Q: A tryptophan sits on a target helix, with strands alongside, in the site this minibinder faces. What are the two proteins?

A: The target is the sulfurtransferase complex subunit TusB from a Xanthomonadales bacterium, and the binder has 76 residues. All structures and outcomes here are predicted, not measured.

Q: These are the sequences.

Target: MDSNLHLVLGSADSFDACRQFVRQGDAVLLADAGVMALAGDLTGFSSEVPLLALHADVAARGLLQRAQTLPVQLVDDAQWAELVTAHTHTLSWK

Starting binder: PSPEEIARAKEIADRFEVETRKRLAAATSEADIHAYEEALIIIALYRRLPGNPALQVRLVEVLIRRMPDVAREVLN

A model of the two together, with the target as the first chain:
Amino acid sequence: MDSNLHLVLGSADSFDACRQFVRQGDAVLLADAGVMALAGDLTGFSSEVPLLALHADVAARGLLQRAQTLPVQLVDDAQWAELVTAHTHTLSWK
Amino acid sequence: PSPEEIARAKEIADRFEVETRKRLAAATSEADIHAYEEALIIIALYRRLPGNPALQVRLVEVLIRRMPDVAREVLN
């Protein structure tokens, strides 16, 4: 069964667009400007779909303390590579 | 990774990125657009993790399926 890694690069708006297409078995990775979704409203995002963010990008935007209060896992590049290989496809949201 | 491995990975990524971007610019089907965008993501990650075995396998798989002519040229 096909599964998607959703790579959110653009903004909190890109996350809002992405969440409409997320299915069971998928994962969402916030990167670059997409980590700004952590500063917005995450209400209603599925607790069964992993929400992840690149640690370096979160740190660069001063969001580390906020991320500690949210159901998001911070990952590095090696873990990003594992996510890519664990899913059938990677889709980007700009 | 050794300096030689880093240099080779950059050469491979540069060549495949050029070809992938050309094909993306010409692509008209949604399926082709998504496939080339995915390839660019894998190339970008391979640049960050040169020599990563899983990414190398994934990159080769994508390139052989989507760009067999370029894969034959670059990997030889």

How do they meet?

A: On the binder's second helix, Glu38 and Ile41 lie against the target's strands, while Leu45 and Arg48 touch that tryptophan, Trp80. Loop residue Leu49 and third-helix residues Leu55 and Arg58 also make contact. Each mutant is built on and compared with the baseline, the best design so far.

Q: What happens with arginine in place of the binder's Glu37 and phenylalanine in place of Leu49?

A: Predicted affinity falls sharply. Glu37, on the second helix, only grazes the target's Ser92, and Leu49 rests on Asp77. The mutant has no reliable pose, so neither replacement can be singled out.

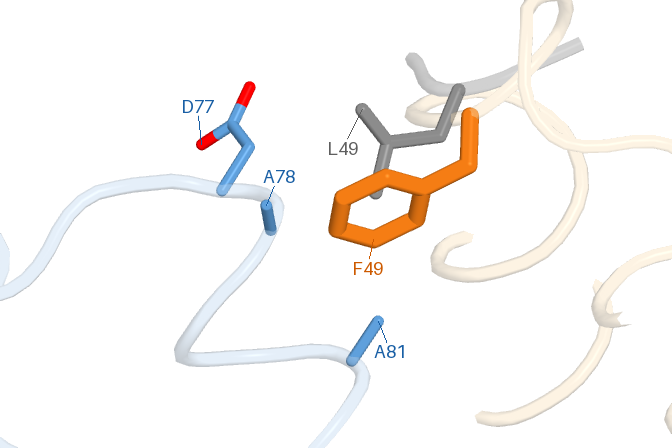
Phenylalanine 49 overlaid on the baseline pose near Asp77, Ala78 and Ala81, with the old side chain gray, the new orange and target residues blue. Throughout, dashed lines are the polar contacts of just the one model drawn; some don't hold up in repeat predictions, and the text doesn't count them.

Q: And alanine in place of Ile42, with isoleucine in place of Leu55?

A: This is a much poorer predicted binder, with no dependable placement. Second-helix Ile42 brushes the target's Val84 and Leu55 covers Ala81, so shrinking one and reshaping the other may spoil the nonpolar fit.

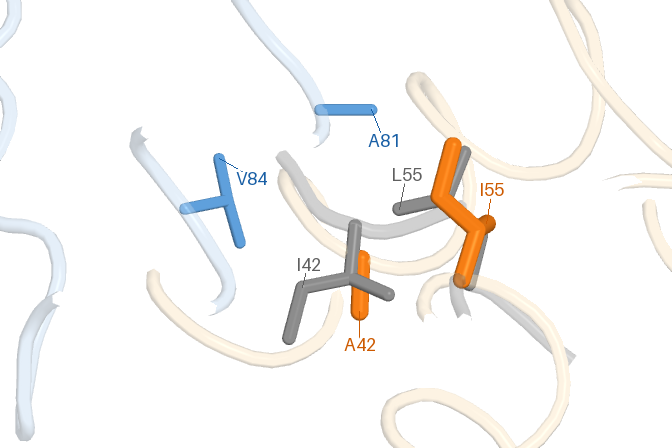
Alanine 42 and isoleucine 55 overlaid on the baseline pose near Ala81 and Val84.

Q: Tryptophan in place of Arg48, again with isoleucine in place of Leu55?

A: The pair is predicted to destabilize the complex greatly. Arg48 forms a salt bridge with the target's Asp77, which tryptophan cannot do, though the mutant's own contacts are uncertain.

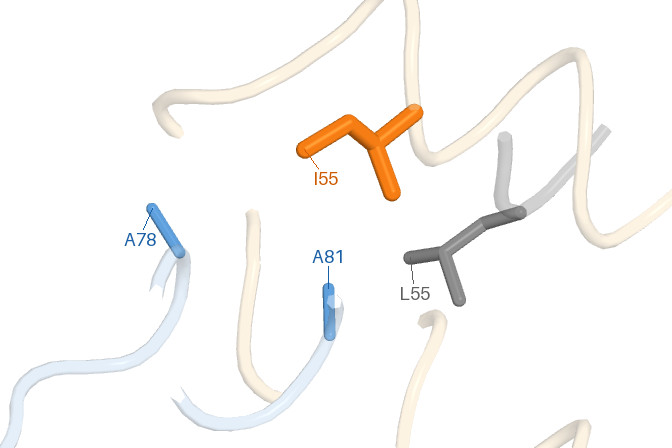
Isoleucine 55 overlaid on the baseline pose near Ala78 and Ala81.

Q: Phenylalanine in place of Glu38 and tryptophan in place of Leu55?

A: Predicted affinity drops steeply, and no clear pose emerges. Glu38 hydrogen-bonds to the backbone of the target's Thr90, a role closed to a phenylalanine side chain. Tryptophan may also fit poorly over Ala81.

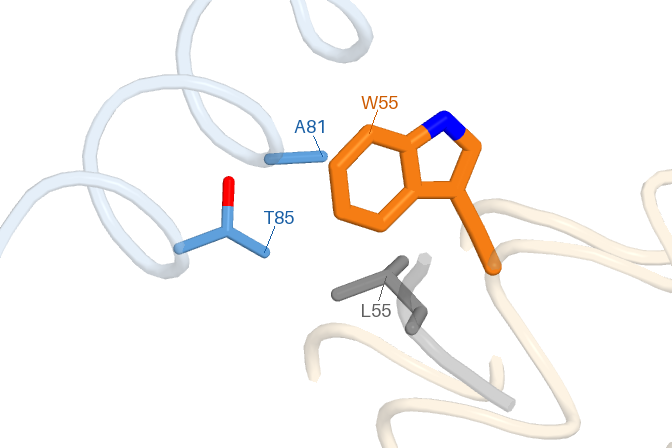
Tryptophan 55 overlaid on the baseline pose near Ala81 and Thr85.

Q: Serine in place of Glu38 and tyrosine in place of Arg58?

A: That gives a far poorer predicted binder, without a trustworthy pose. Both original residues hydrogen-bond to target backbone, Glu38 at Thr90 and Arg58 at Val84 and Thr88. The replacements may lack the reach or geometry.

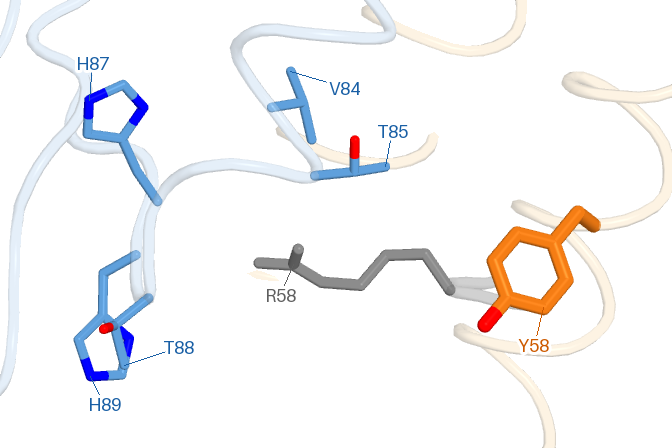
Tyrosine 58 overlaid on the baseline pose near Val84, Thr85, His87, Thr88 and His89.

Q: Methionine in place of Arg48 and asparagine in place of Leu55?

A: Predicted affinity falls a long way, and the docking is unresolved. Methionine has no charge to offer the target's Asp77, and asparagine puts a polar group where leucine covers Ala81.

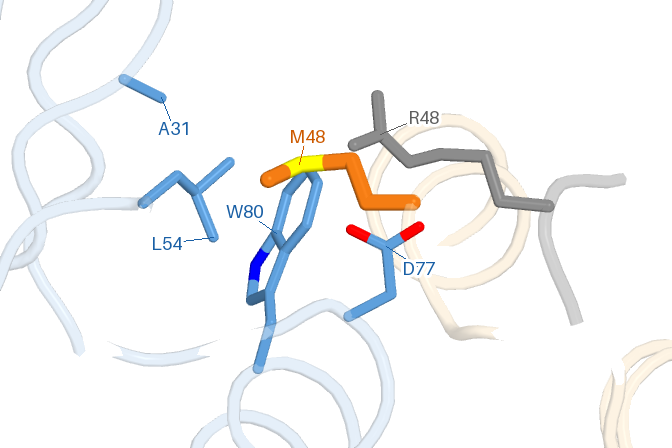
Methionine 48 overlaid on the baseline pose near Ala31, Leu54, Asp77 and Trp80.

Q: Arginine in place of His34 and isoleucine in place of Leu45?

A: These second-helix replacements are predicted to stabilize the complex greatly, and become the baseline. Ile45 keeps the target's Trp80 and Ala81 and adds Val84, while Arg34 skims Leu91, where histidine had no lasting contact. Binder residues Leu49 and Leu55 gain Ala78, and Glu38 bonds to His89, though Arg58 loses Thr88. Closer nonpolar packing is a plausible cause, but neither replacement is tested alone.

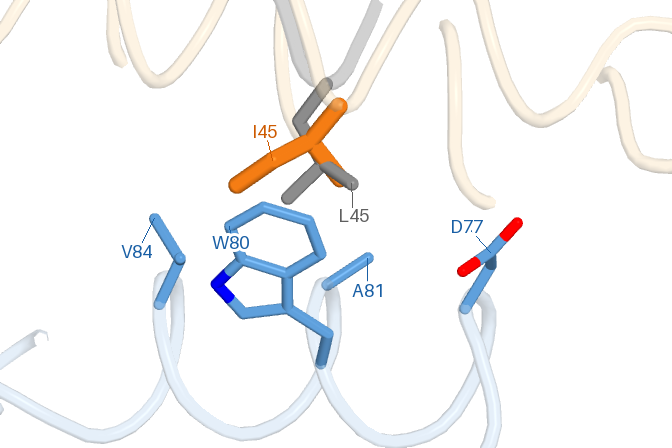
Isoleucine in place of Leu45, near Asp77, Trp80, Ala81 and Val84.

Q: Histidine in place of Ile42 and methionine in place of Arg48?

A: The mutant is a much poorer predicted binder and finds no convincing pose. It trades the nonpolar side chain on the target's Val84 for a polar ring and removes the charge paired with Asp77.

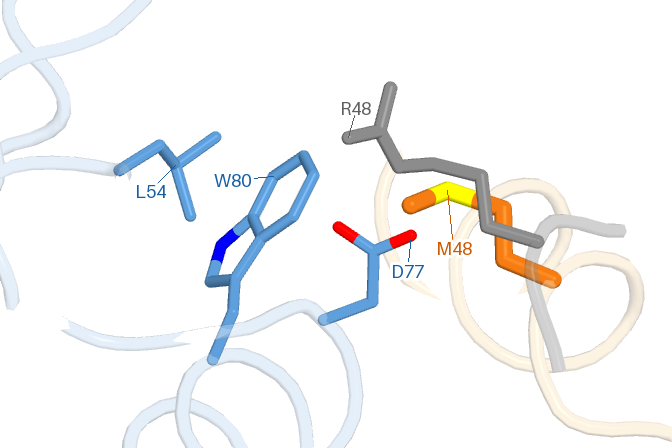
Methionine in place of Arg48, near Leu54, Asp77 and Trp80.

Q: Aspartate in place of Glu37 and lysine in place of Val62?

A: Predicted affinity rises, and both carry forward. Third-helix Val62 hardly reaches the target's Thr85, whereas lysine lies along Val84 and hydrogen-bonds to the backbone of Val84, His87 and Thr88. Its amine suits carbonyls exposed at a helix end, which probably outweighs losing the Glu38 bond to His89 and the Leu55 contact with Glu82. Position 37 has no stable contact before or after.

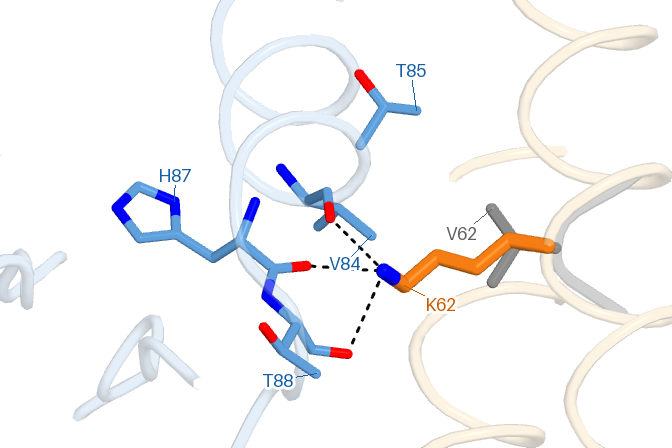
Lysine in place of Val62, near Val84, Thr85, His87 and Thr88.

Q: Glutamate in place of Ile41 and leucine in place of Lys62?

A: Together they are predicted to destabilize the complex severely. Glu41 keeps the target's Leu7, swaps Thr90 for Ser92 and pairs with Lys94, but a charge beside Leu7 may be costly. Leu62 loses lysine's backbone bonds and scarcely meets Val84.

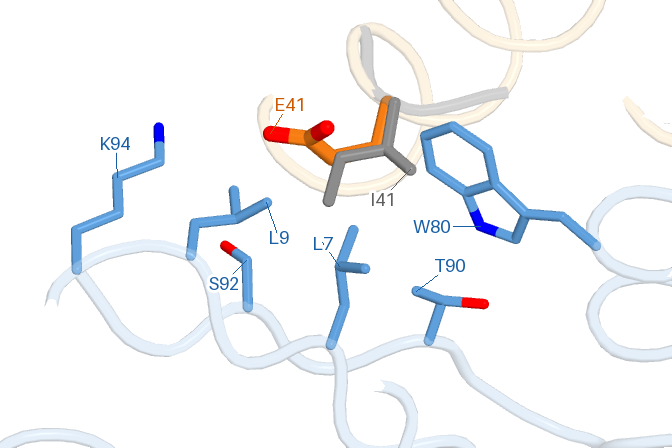
Glutamate in place of Ile41, near Leu7, Leu9, Trp80, Thr90, Ser92 and Lys94.

Q: Histidine in place of Arg34 and methionine in place of Ile41?

A: This is a poorer predicted binder. His34 gives up the light touch on the target's Leu91, and Met41 holds Thr90 but loses Leu7. That lost packing may matter more than the contacts Leu55 and Arg58 gain with Glu82.

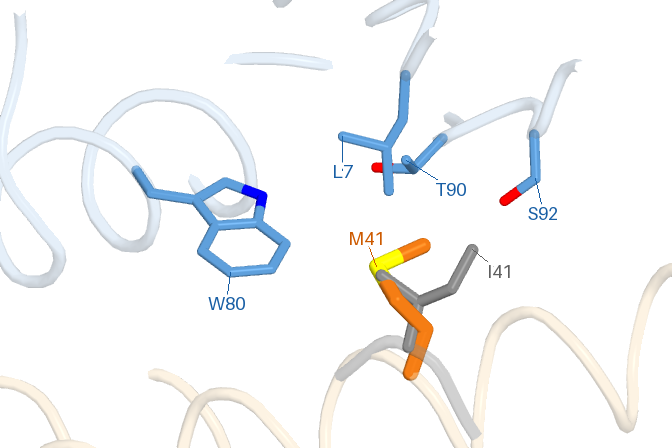
Methionine in place of Ile41, near Leu7, Trp80, Thr90 and Ser92.

Q: Asparagine in place of Arg66 and histidine in place of Met67?

A: The result is a better predicted binder and the new baseline. Third-helix Asn66 bonds to the target's Thr88 backbone just as arginine does, and loop position 67 stays out of steady contact, so local contacts don't explain it. Elsewhere, salt bridges join the binder's Asp37 to Lys94 and Arg58 to Glu82, and Leu55 regains Glu82.

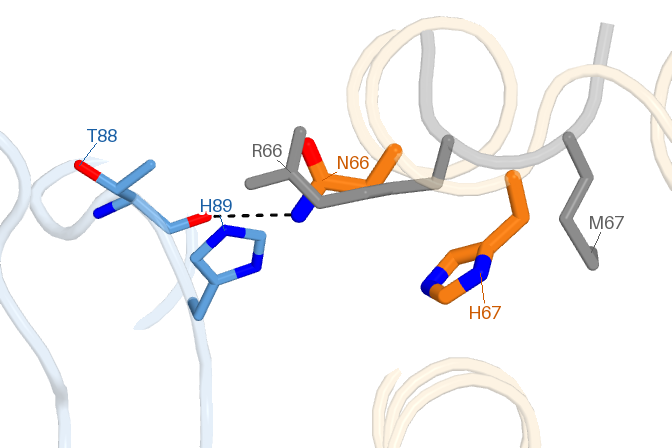
Asparagine 66 and histidine 67, with the target's Thr88 and His89.

Q: Tryptophan in place of Ile41 and leucine in place of Ile45?

A: Predicted affinity is essentially unchanged, so the baseline stays. Trp41 leaves the target's Thr90 but spans Leu7, Leu9 and Trp80. Leu45 exchanges Val84 for Asp77, while the binder's Leu59 picks up Val84 and Leu55 loses Glu82. Gains and losses may cancel.

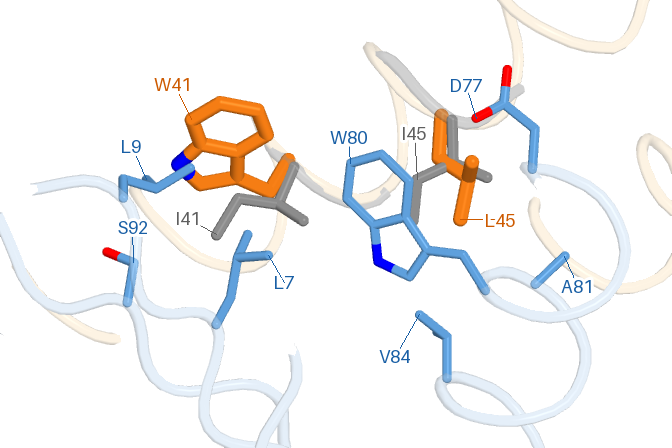
Tryptophan 41 and leucine 45, near Leu7, Leu9, Asp77, Trp80, Ala81, Val84 and Ser92.

Q: Tryptophan in place of Arg48 and tyrosine in place of Leu59?

A: Predicted affinity falls heavily. Trp48 still touches the target's Asp77 and Trp80, but the salt bridge is gone. Third-helix Tyr59 extends leucine's Ala81 contact to Val84 and Thr85 and bonds to the Ala81 backbone. Yet the binder's Ile42 and Leu49 lose their packing, suggesting that the added bulk displaces them.

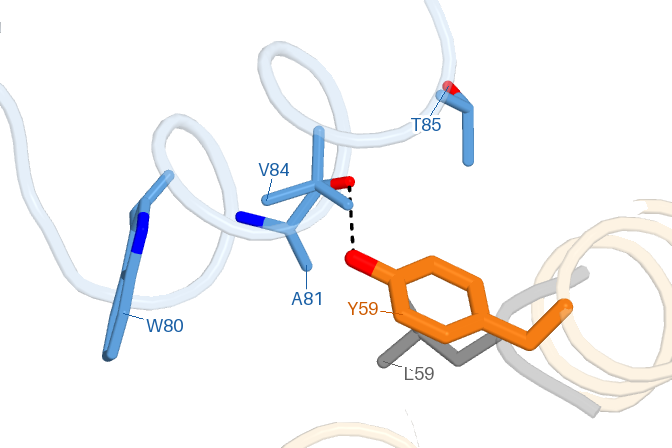
Tyrosine in place of Leu59, near Trp80, Ala81, Val84 and Thr85.

Q: Threonine in place of Glu38 and methionine in place of Leu49?

A: They are predicted to destabilize the complex considerably. The shorter Thr38 bonds to the target's Ser92 instead of the Thr90 backbone, and Met49 shifts from Ala78 to Ala81. Binder residues Ile41, Ile45 and Arg48 each lose some packing, as though the helix has slipped.

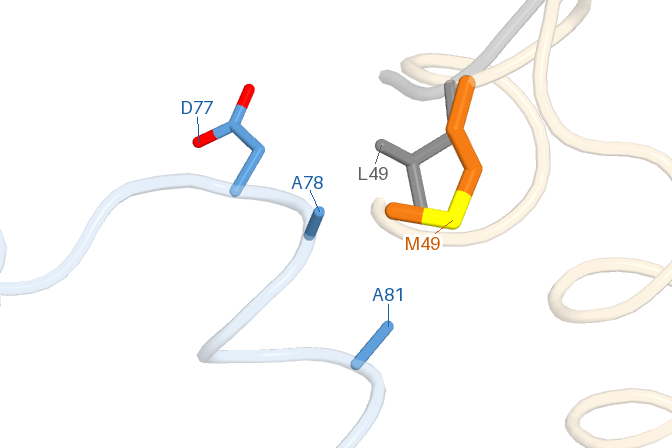
Methionine in place of Leu49, near Asp77, Ala78 and Ala81.

Q: Asparagine in place of Arg34 and glutamate in place of Arg48?

A: Predicted affinity falls. Asn34 no longer reaches the target's Leu91. Glu48 loses Trp80 and sets a negative charge beside Asp77, probably turning attraction into repulsion.

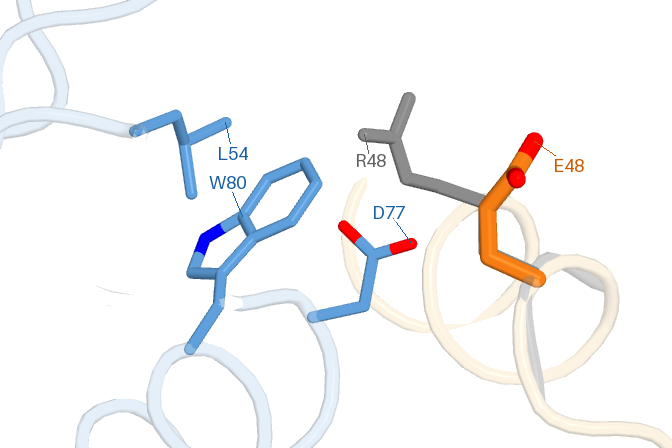
Glutamate in place of Arg48, near Leu54, Asp77 and Trp80.

Q: Tyrosine in place of Leu59 and threonine in place of Lys62?

A: This is a far poorer predicted binder, with no credible pose. Threonine is probably too short for lysine's bonds to the target backbone, and tyrosine may crowd the surface around Ala81.

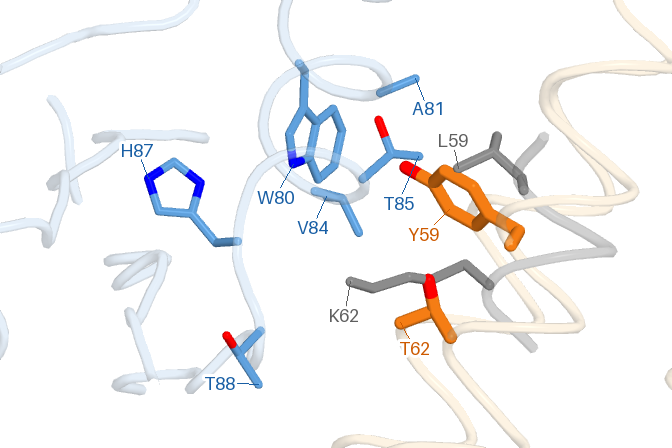
Tyrosine 59 and threonine 62 overlaid on the baseline pose near Trp80, Ala81, Val84, Thr85, His87 and Thr88.

Q: Which design comes out best?

A: The one carrying Arg34, Asp37, Ile45, Lys62, Asn66 and His67. It is a far better predicted binder than the start, with a confidently modelled interface.

Final binder: PSPEEIARAKEIADRFEVETRKRLAAATSEADIRAYDEALIIIAIYRRLPGNPALQVRLVEKLIRNHPDVAREVLN

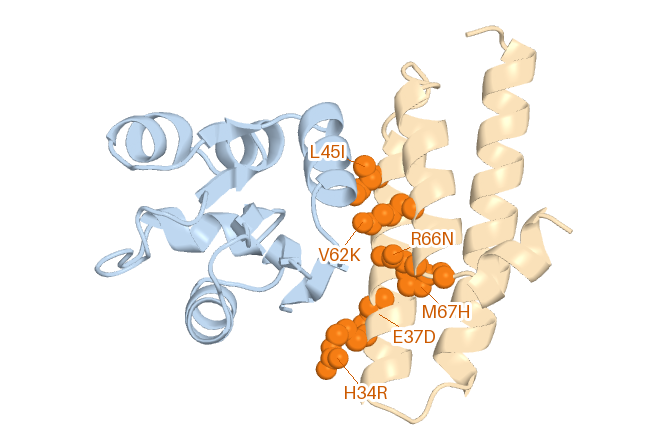
The final complex, target pale blue and binder pale orange, with side chains that differ from the start as orange spheres.

Q: What does this target want from a binder?

A: The predictions favor aliphatic side chains at binder positions 42, 45, 49, 55 and 59, covering the target helix from Asp77 to Val84. Position 41 needs a nonpolar group that reaches Leu7: isoleucine, or tryptophan alongside Leu45.

Around that core, they favor Arg48 opposite the target's Asp77, Arg58 opposite Glu82 and Asp37 opposite Lys94. The target's backbone is best met by Glu38 at Thr90, Lys62 at Val84, His87 and Thr88, and Asn66 at Thr88.

They disfavor removing the positive charge at 48, shortening 38 or 62, charging 41, and placing aromatic rings at 49, 55 or 59. Since every mutant pairs two replacements, each preference remains an inference.